# Fitting a minibinder to a cupin's aromatic rings and charged helix

How does a small protein cover exposed aromatic rings and prolines without stranding the polar groups beside them? That is the problem posed by this site on a cupin domain-containing protein from Hyphomicrobiales, where oily patches lie among loops, strands and a positively charged helix.

The target sequence: MYPINYSKFAYYKIDNDDLDSVEPKPIDFLGGGLHRMVGVGIEEPCCQVVFEDFFPGHEYKWTTWVDQLDFVTSGKAEITFYQPPSLEEKRTVLVEAPCIYLIPRGTPLVWKVIGDEVFRHFSFDVPHPQFPSDLAKSVKAKRAAAK

The starting minibinder, 75 residues long: MSLDEYLRKYMGVPDEDPDDYVIALAYFILKDVMGVDDVSEFANSKSVEELQKLFDNYGFKISKKNIRLFIEYVQ

Co-folded model of the target and the binder:
């Protein structure tokens, strides 16, 4: 049982202006489409929350290393999931605001924003994406020892 | 932009060297996603370019530098 610590209470009042005020930029790592994001001040080892836009026509490949719960407030996307290691078996789902869905870690996908609306969502990453940070620390230690 | 450059710039990766983070993620792809039993043997059976294409199929654009570092790490 984890102790309760009320000093870690975090709150974010949803405000579209927080994203609307951010200049969209190409995100090369995720297919080069226009993207913008803000952190919403909710940062815990057990989760991270970001608020972000993907613009119409944006398409990318991804495999998340954390479970990703999305709450979509605008737009729609086509998500195609692939079965590793062959990546030959696939299924495609349509997600449309308002909706919530979960992408399990280790699920290879192609994501495509469809329609003419911005795809706007909250992404809740469980655990926090820095979770491989402990593995990265182990990698660092091994590499230093070999020098 | 490579994965290590992106992780440092946009994902809020801690003060660890981004190369260490990329190596950890490469290991995750082979071990946990693909189900490779012996990551060292698998990685050493492939060229740098073959590994780079493999990771790209999973959406991970890993530089040849980081592929070489990964191979060194798993030996």
């Amino acid at each position: 049982m984890y102790p309760i610590n009320y000093s870690k209470f975090a709150y974010y009042k949803i405000d579209n202006d927080d994203l609307d005020s951010v200049e969209p930029k190409p995100i090369d790592f995720l297919g080069g489409g226009l993207h913008r994001m803000v952190g919403v001040g909710i940062e815990e080892p057990c989760c991270q929350v970001v608020f972000e836009d993907f613009f119409p026509g944006h398409e990318y490949k991804w495999t998340t290393w954390v479970d990703q719960l999305d709450f979509v407030t605008s737009g729609k996307a086509e998500i195609t999931f692939y079965q590793p290691p062959s990546l030959e078996e696939k299924r495609t789902v349509l997600v449309e605001a308002p909706c919530i869905y979960l992408i399990p870690r280790g699920t290879p996908l192609v994501w495509k924003v469809i329609g003419d609306e911005v795809f706007r969502h909250f992404s809740f990453d469980v655990p926090h994406p820095q979770f491989p940070s402990d593995l990265a620390k182990s990698v660092k230690a091994k590499r230093a020892a070999a020098k | 932009m490579s994965l290590d450059e992106y992780l440092r710039k946009y994902m809020g990766v801690p003060d660890e060297d981004p190369d260490d983070y990329v190596i950890a993620l490469a290991y995750f792809i082979l071990k946990d996603v693909m189900g490779v039993d012996d990551v060292s043997e698998f990685a050493n059976s492939k060229s740098v370019e073959e590994l780079q294409k493999l990771f790209d199929n999973y959406g991970f654009k890993i530089s040849k530098k980081n592929i070489r570092l990964f191979i060194e790490y798993v030996q």

Every structure and binding outcome here is a computed estimate, not a measurement. Each variant is compared with the template, the best design so far, and substitutions always refer to the binder.

## The binder's helices and the target's loops

Is Val33Thr + Tyr58Ser an upgrade? Result: No, a large predicted downgrade.

In the template, Val33 grazes target Gly106, while Tyr58 rests against target Pro84 and hydrogen-bonds through its backbone to target Thr63. The variant cannot be placed reliably. Both substitutions remove nonpolar surface, and either could be responsible.

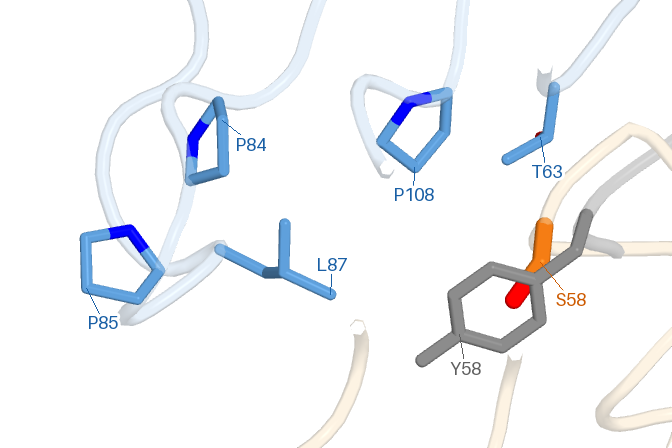
Tyr58Ser near target Thr63, Pro84 and Pro85, with the old side chain gray, the new one orange and target residues blue. Dashes in these pictures mark polar contacts in a single prediction; some don't hold up in repeat predictions, and the text doesn't count them.

Does Asp20Arg + Tyr58Thr make the binder stick better? Result: No, predicted binding is far worse.

Asp20 forms a salt bridge with target Arg143 and lies beside target Lys140, so arginine probably brings repulsion. The Tyr58 ring also disappears again, and no dependable binding arrangement emerges to separate the effects.

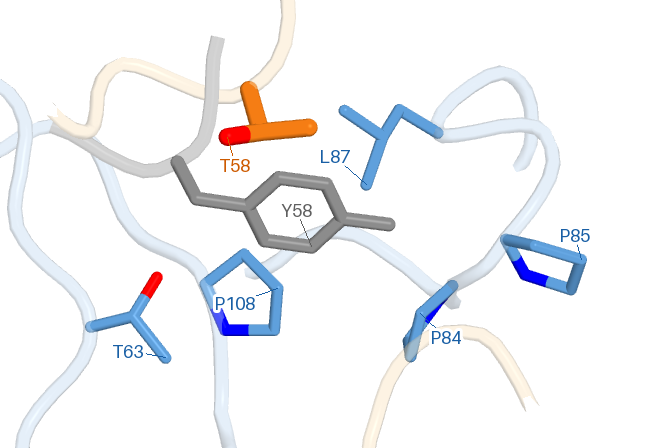
Tyr58Thr laid onto the earlier pose, near target Thr63, Pro84 and Pro85.

Is Leu3His + Met34Phe going to bind worse? Result: Yes, far worse in the model.

Neither original residue touches the target consistently, and the variant's placement is uncertain. The contacts do not explain this loss.

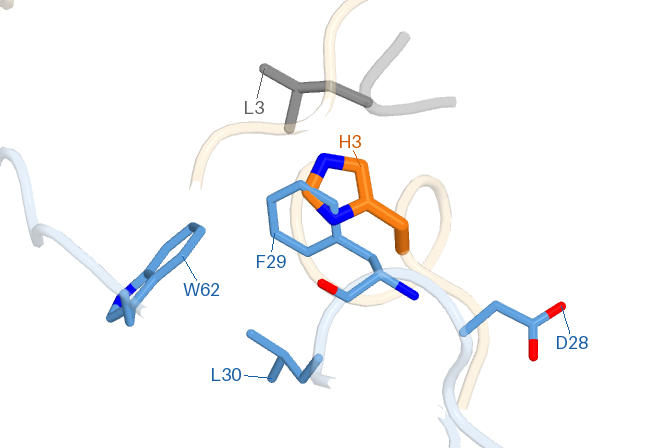
Leu3His laid onto the earlier pose, near target Phe29 and Trp62.

Is Tyr10Ser + Leu25Arg an upgrade? Result: No, a steep computed downgrade.

Tyr10 has no lasting contact here, but Leu25 nestles against target Trp65 and Pro132. The variant finds no convincing fit, perhaps because burying a charge there is costly, though the serine may contribute.

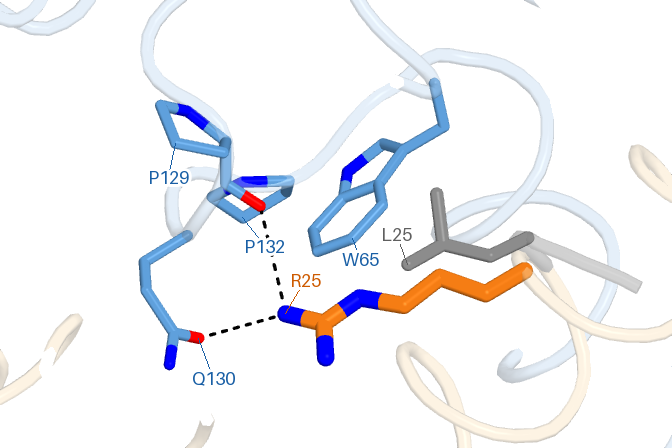
Leu25Arg near target Trp65, Pro129, Gln130 and Pro132.

## The rim around the target's Pro85 and Lys61

Does Gly35Gln + Asn57Asp tighten binding? Result: Yes, predicted binding improves.

Gln35 reaches target Pro85, where glycine made no regular contact. Asp57 brushes target Leu87, as asparagine did, and now also target Lys61, whose charge may suit it. Binder Leu3, Tyr6 and Leu7 gain contacts with target Trp62, Met37 and Trp65, respectively, while Tyr58 and Phe60 lose some packing. Credit cannot be divided, and both substitutions enter the template.

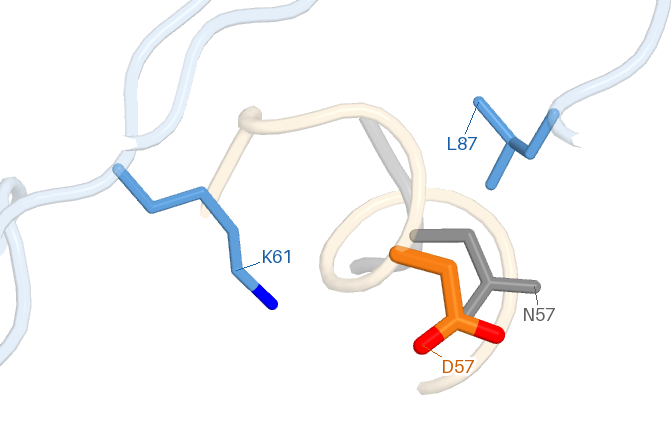
Asn57Asp beside target Lys61 and Leu87.

Will Asp57Arg bind worse? Result: Yes, it is predicted to be worse.

Arginine skims target Lys61 and Leu87 just as aspartate does, but binder Leu7 loses target Trp65. A positive charge near the lysine is a plausible liability.

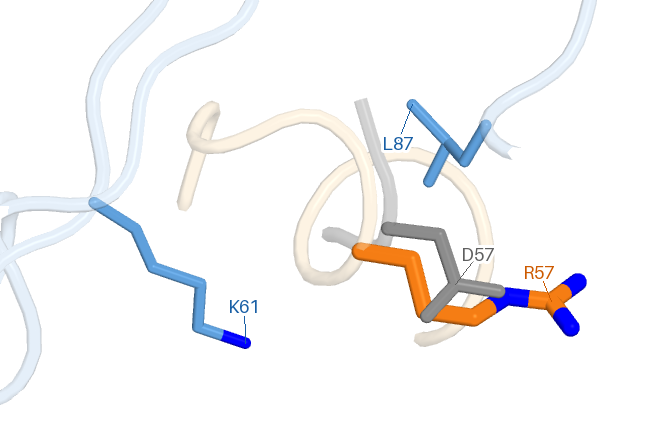
Asp57Arg beside target Lys61 and Leu87.

Is Met34Pro an upgrade? Result: No, a major downgrade in the prediction.

Met34 now lightly touches target Pro85, and the proline variant has no trustworthy placement. Proline lacks a backbone NH and may distort the second helix.

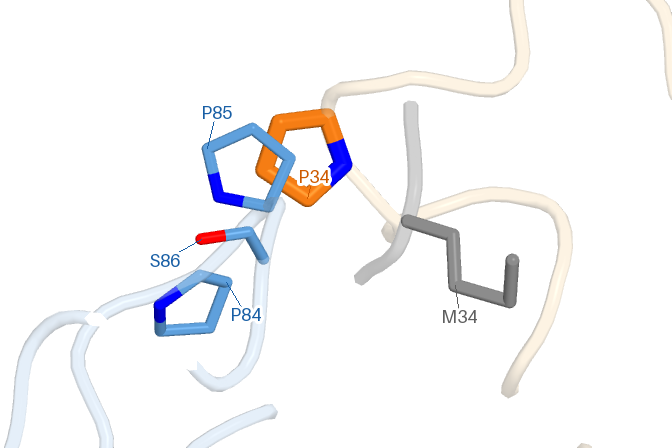
Met34Pro laid onto the earlier pose, near target Pro84, Pro85 and Ser86.

## The first two helices, from the target's Phe29 to Ala136

Does Met11Tyr + Gly12Ala help the binder hold on? Result: No, modelled binding is much worse.

Tyr11 keeps methionine's contact with target Pro129 but trades target Trp65 for Gln48. Ala12 loses glycine's backbone hydrogen bond to target Gln130, and binder Phe28, Ile29 and Val33 lose contacts too. The bulky ring or the less flexible loop could be the cause.

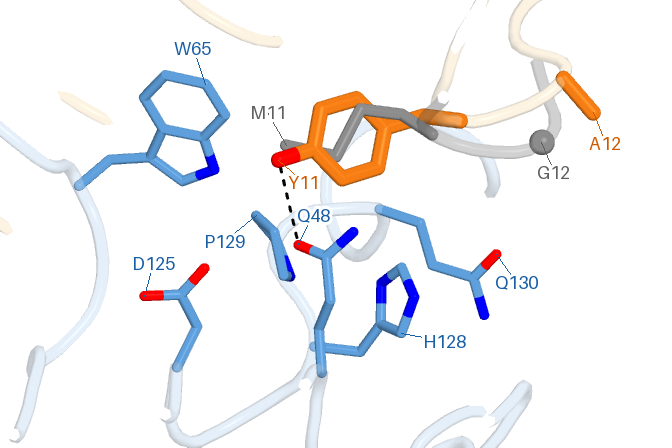
Met11Tyr + Gly12Ala near target Gln48, Trp65, Pro129 and Gln130.

Is Leu3Ala going to weaken binding? Result: Yes, weaker binding is expected.

Leucine lies against target Phe29 and Trp62, and alanine holds neither. Despite gains around binder Tyr58, this lone substitution suggests that those rings reward a longer hydrophobic side chain.

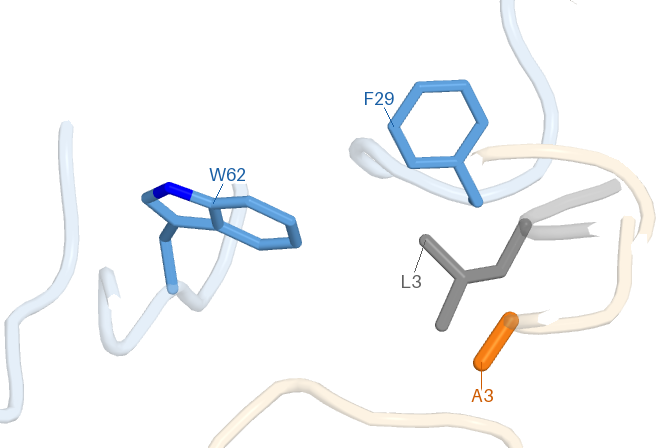
Leu3Ala beside target Phe29 and Trp62.

Is Met11Pro an upgrade? Result: No, a predicted downgrade.

Proline gives up methionine's contacts with target Trp65 and Pro129, and binder Leu3 leaves its aromatic partners. Proline may unsettle the first helix, and new contacts from binder Tyr10 and Glu16 apparently do not compensate.

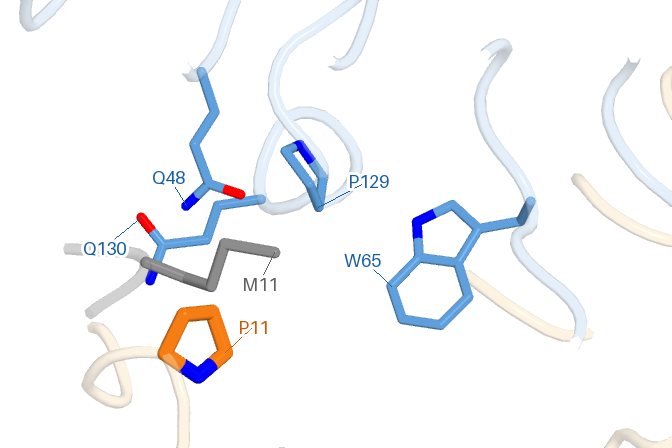
Met11Pro near target Gln48, Trp65, Pro129 and Gln130.

Does Ala24Gly improve the grip? Result: No, computed binding falls sharply.

Alanine's methyl group fits against target Leu135 and Ala136, and glycine loses both. Several first-helix contacts also vanish, although binder Asp32 gains a salt bridge to target Arg105. Glycine probably leaves a gap and loosens the second helix.

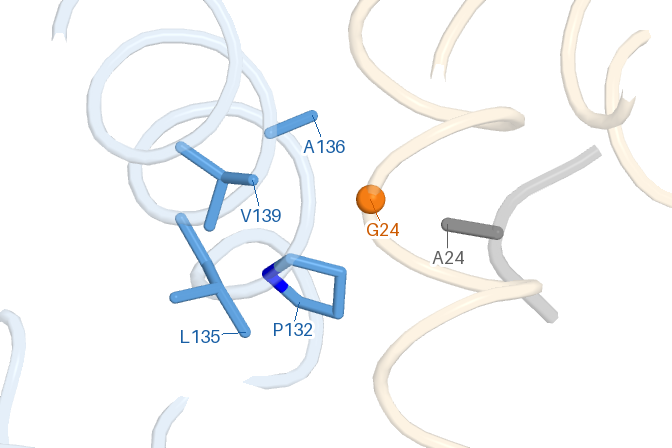
Ala24Gly near target Pro132, Leu135, Ala136 and Val139.

Will Pro18Val bind worse? Result: No, it is predicted to bind better.

Neither residue has a persistent target contact. However, neighboring Asp17 gains a salt bridge to target Lys140, and binder Met1 and Met11 pick up target Phe29 and Gln130, respectively. Removing proline may let the second helix settle differently. Val18 joins the template.

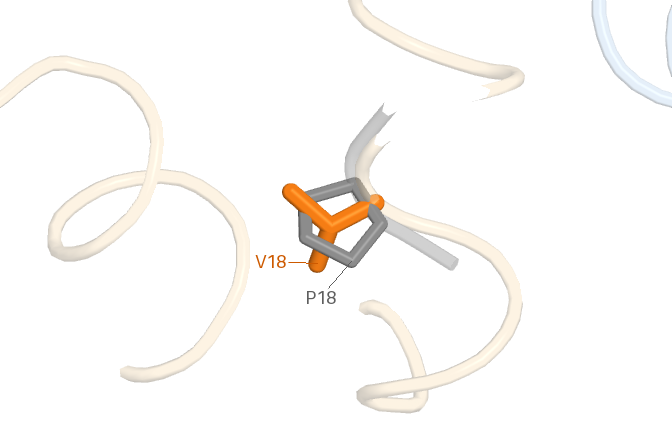
Pro18Val, with no target residue close enough to be drawn.

Is Met11Gly + Tyr21Phe an upgrade? Result: No, a severe modelled downgrade.

Gly11 loses methionine's contacts with target Trp65, Pro129 and Gln130. Phe21 lacks the hydroxyl that likely makes tyrosine's hydrogen bond to the target's Gln130 backbone, and moves from target Ser133 and Ala136 to Trp65 and Pro132. The binder shifts, and its Met1 loses target Asp28 and Phe29. Either substitution could start the slide.

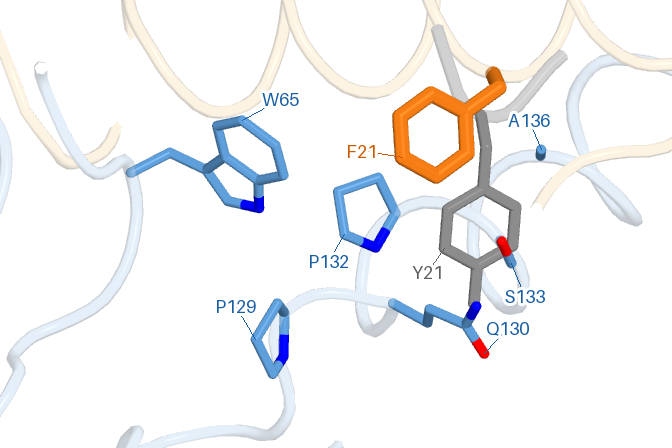
Tyr21Phe near target Trp65, Gln130, Pro132 and Ala136.

## The target's Pro26–Gly31 stretch and its neighbors

Does Met11Val + Lys61Met make the binder stick better? Result: Yes, predicted binding improves.

Val11 drops target Trp65 but retains Pro129 and Gln130. Binder Met61 gives up lysine's salt bridge to target Asp28, keeps target Phe29 and adds target Leu30, Gly31 and Lys61. Binder Tyr21 gains a hydrogen bond to the target's Pro129 backbone. Broader packing may outweigh the lost charge pair, though neither substitution is tested alone. Both are carried forward.

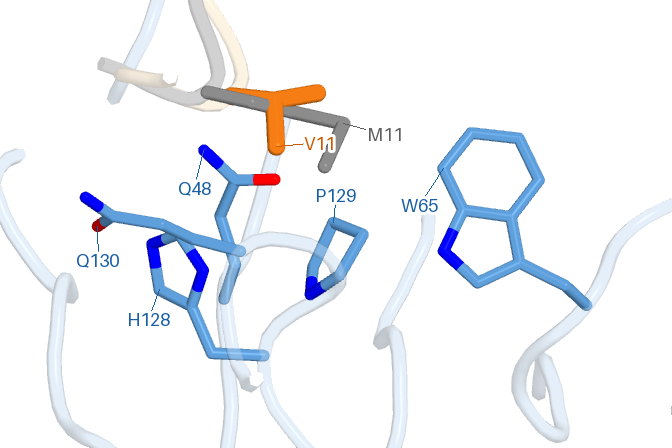
Met11Val near target Trp65, Pro129 and Gln130.

Is Ser2Phe + Asp56Tyr going to bind worse? Result: Yes, worse by prediction.

Phe2 loses serine's glancing contact with target Phe29, and Tyr56 only skirts target Lys61, as aspartate did. Binder Met1 loses backbone hydrogen bonds to target Pro26 and Phe29. Neither ring finds a real seat, and removing the negative charge may also hurt.

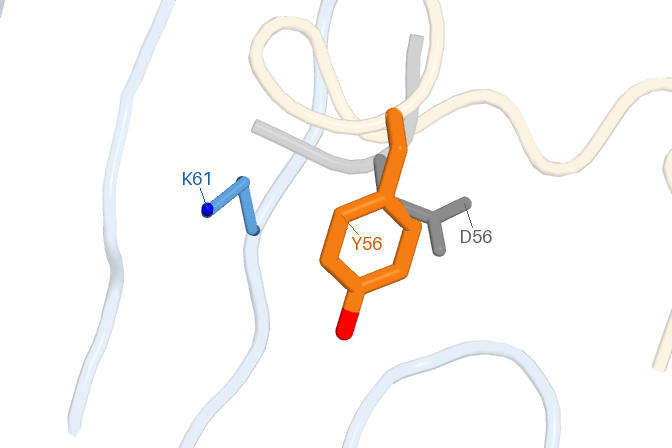
Asp56Tyr beside target Lys61.

Is Met1Arg + Ser2Ile an upgrade? Result: No, a computed downgrade.

Met1 hydrogen-bonds backbone to backbone with target Pro26, Asp28 and Phe29, and lies against target Ile27, Phe29 and Met37. Arg1 merely rests against Asp28 and Phe29, while Ile2, like serine, grazes Phe29. Losing this anchor probably matters, whichever substitution dislodges it.

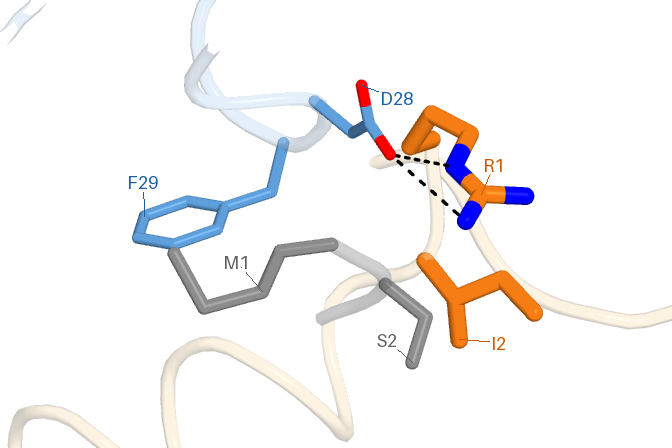
Met1Arg + Ser2Ile near target Asp28 and Phe29, with the old binder laid onto the new pose.

## The target's Trp62 and the loop at Gln130

Does Leu3Ile + Gly12Thr strengthen binding? Result: No, it is expected to become far worse.

Ile3 loses leucine's contact with target Trp62 and only brushes Phe29. Thr12 keeps the backbone hydrogen bond to target Gln130 and adds another, but binder Tyr21 loses its bond to target Pro129. Branching close to the backbone may fit poorly at either position.

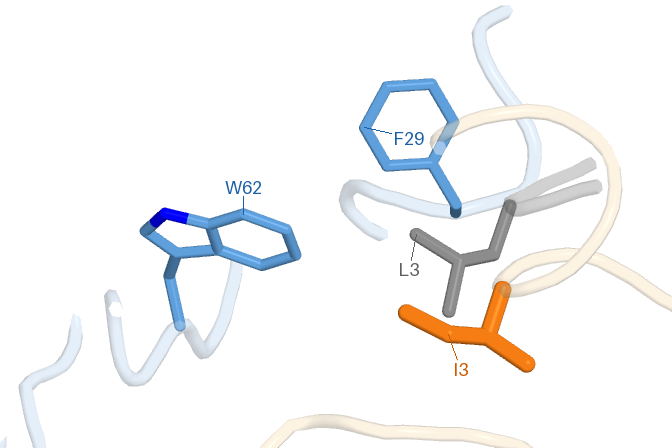
Leu3Ile beside target Phe29 and Trp62.

Will Tyr21Asn + Val33Ile bind worse? Result: Yes, far worse in the prediction.

Asn21 loses tyrosine's hydrogen bonds to the backbone of target Pro129 and Gln130, and only skims target Gln130 and Ala136. Ile33 keeps target Gly106 but loses valine's contacts with Pro84 and Pro108. Asparagine seems too short and isoleucine may be too large, but their effects are not separated.

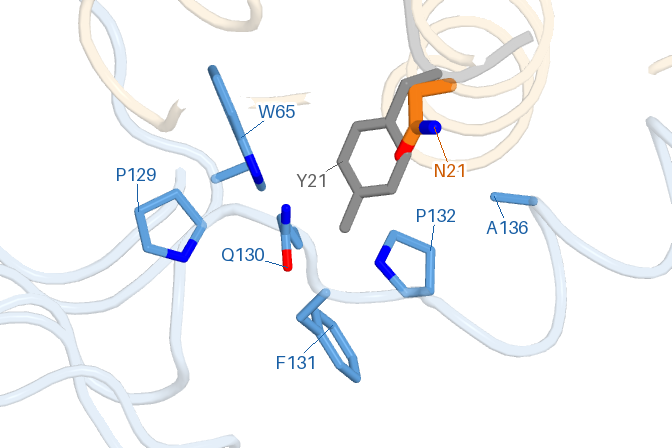
Tyr21Asn near target Pro129, Gln130 and Ala136.

## What this target wants

The best design carries Met11Val + Pro18Val + Gly35Gln + Asn57Asp + Lys61Met. It is predicted to bind far better than the start, with a confidently modelled interface.

Its sequence: MSLDEYLRKYVGVPDEDVDDYVIALAYFILKDVMQVDDVSEFANSKSVEELQKLFDDYGFMISKKNIRLFIEYVQ

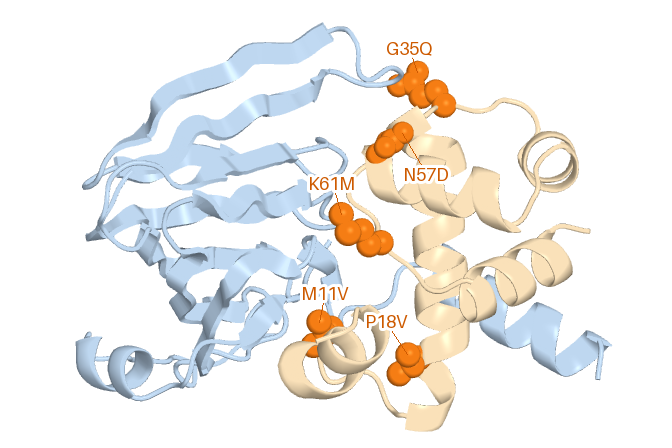
The final complex, with the target pale blue, the binder pale orange and side chains that differ from the start as orange spheres.

The predictions favor hydrophobic cover for the target's rings: binder Met1, Leu3, Tyr6 and Met61 around target Phe29, and binder Leu7, Leu25 and Phe28 on target Trp65. Compact nonpolar residues appear to suit tighter spots, with binder Val11 at target Pro129, Ala24 at target Leu135 and Ala136, and Val33 at target Pro84 and Pro108.

They also favor well-placed polar groups. Binder Gly12 and Tyr21 hydrogen-bond to the target's Gln130 loop, and binder Tyr58 bonds to target Thr63 and Pro85. Acidic binder residues at 17, 20 and 57 sit by target Lys140, Arg143 and Lys61, respectively.

The clearest things to avoid, according to single-substitution predictions, are shrinking Leu3 or Ala24, putting proline at 11 or 34, and placing arginine at 57. Paired substitutions argue, less directly, against replacing Met1, Gly12, Asp20, Tyr21, Leu25, Val33 or Tyr58.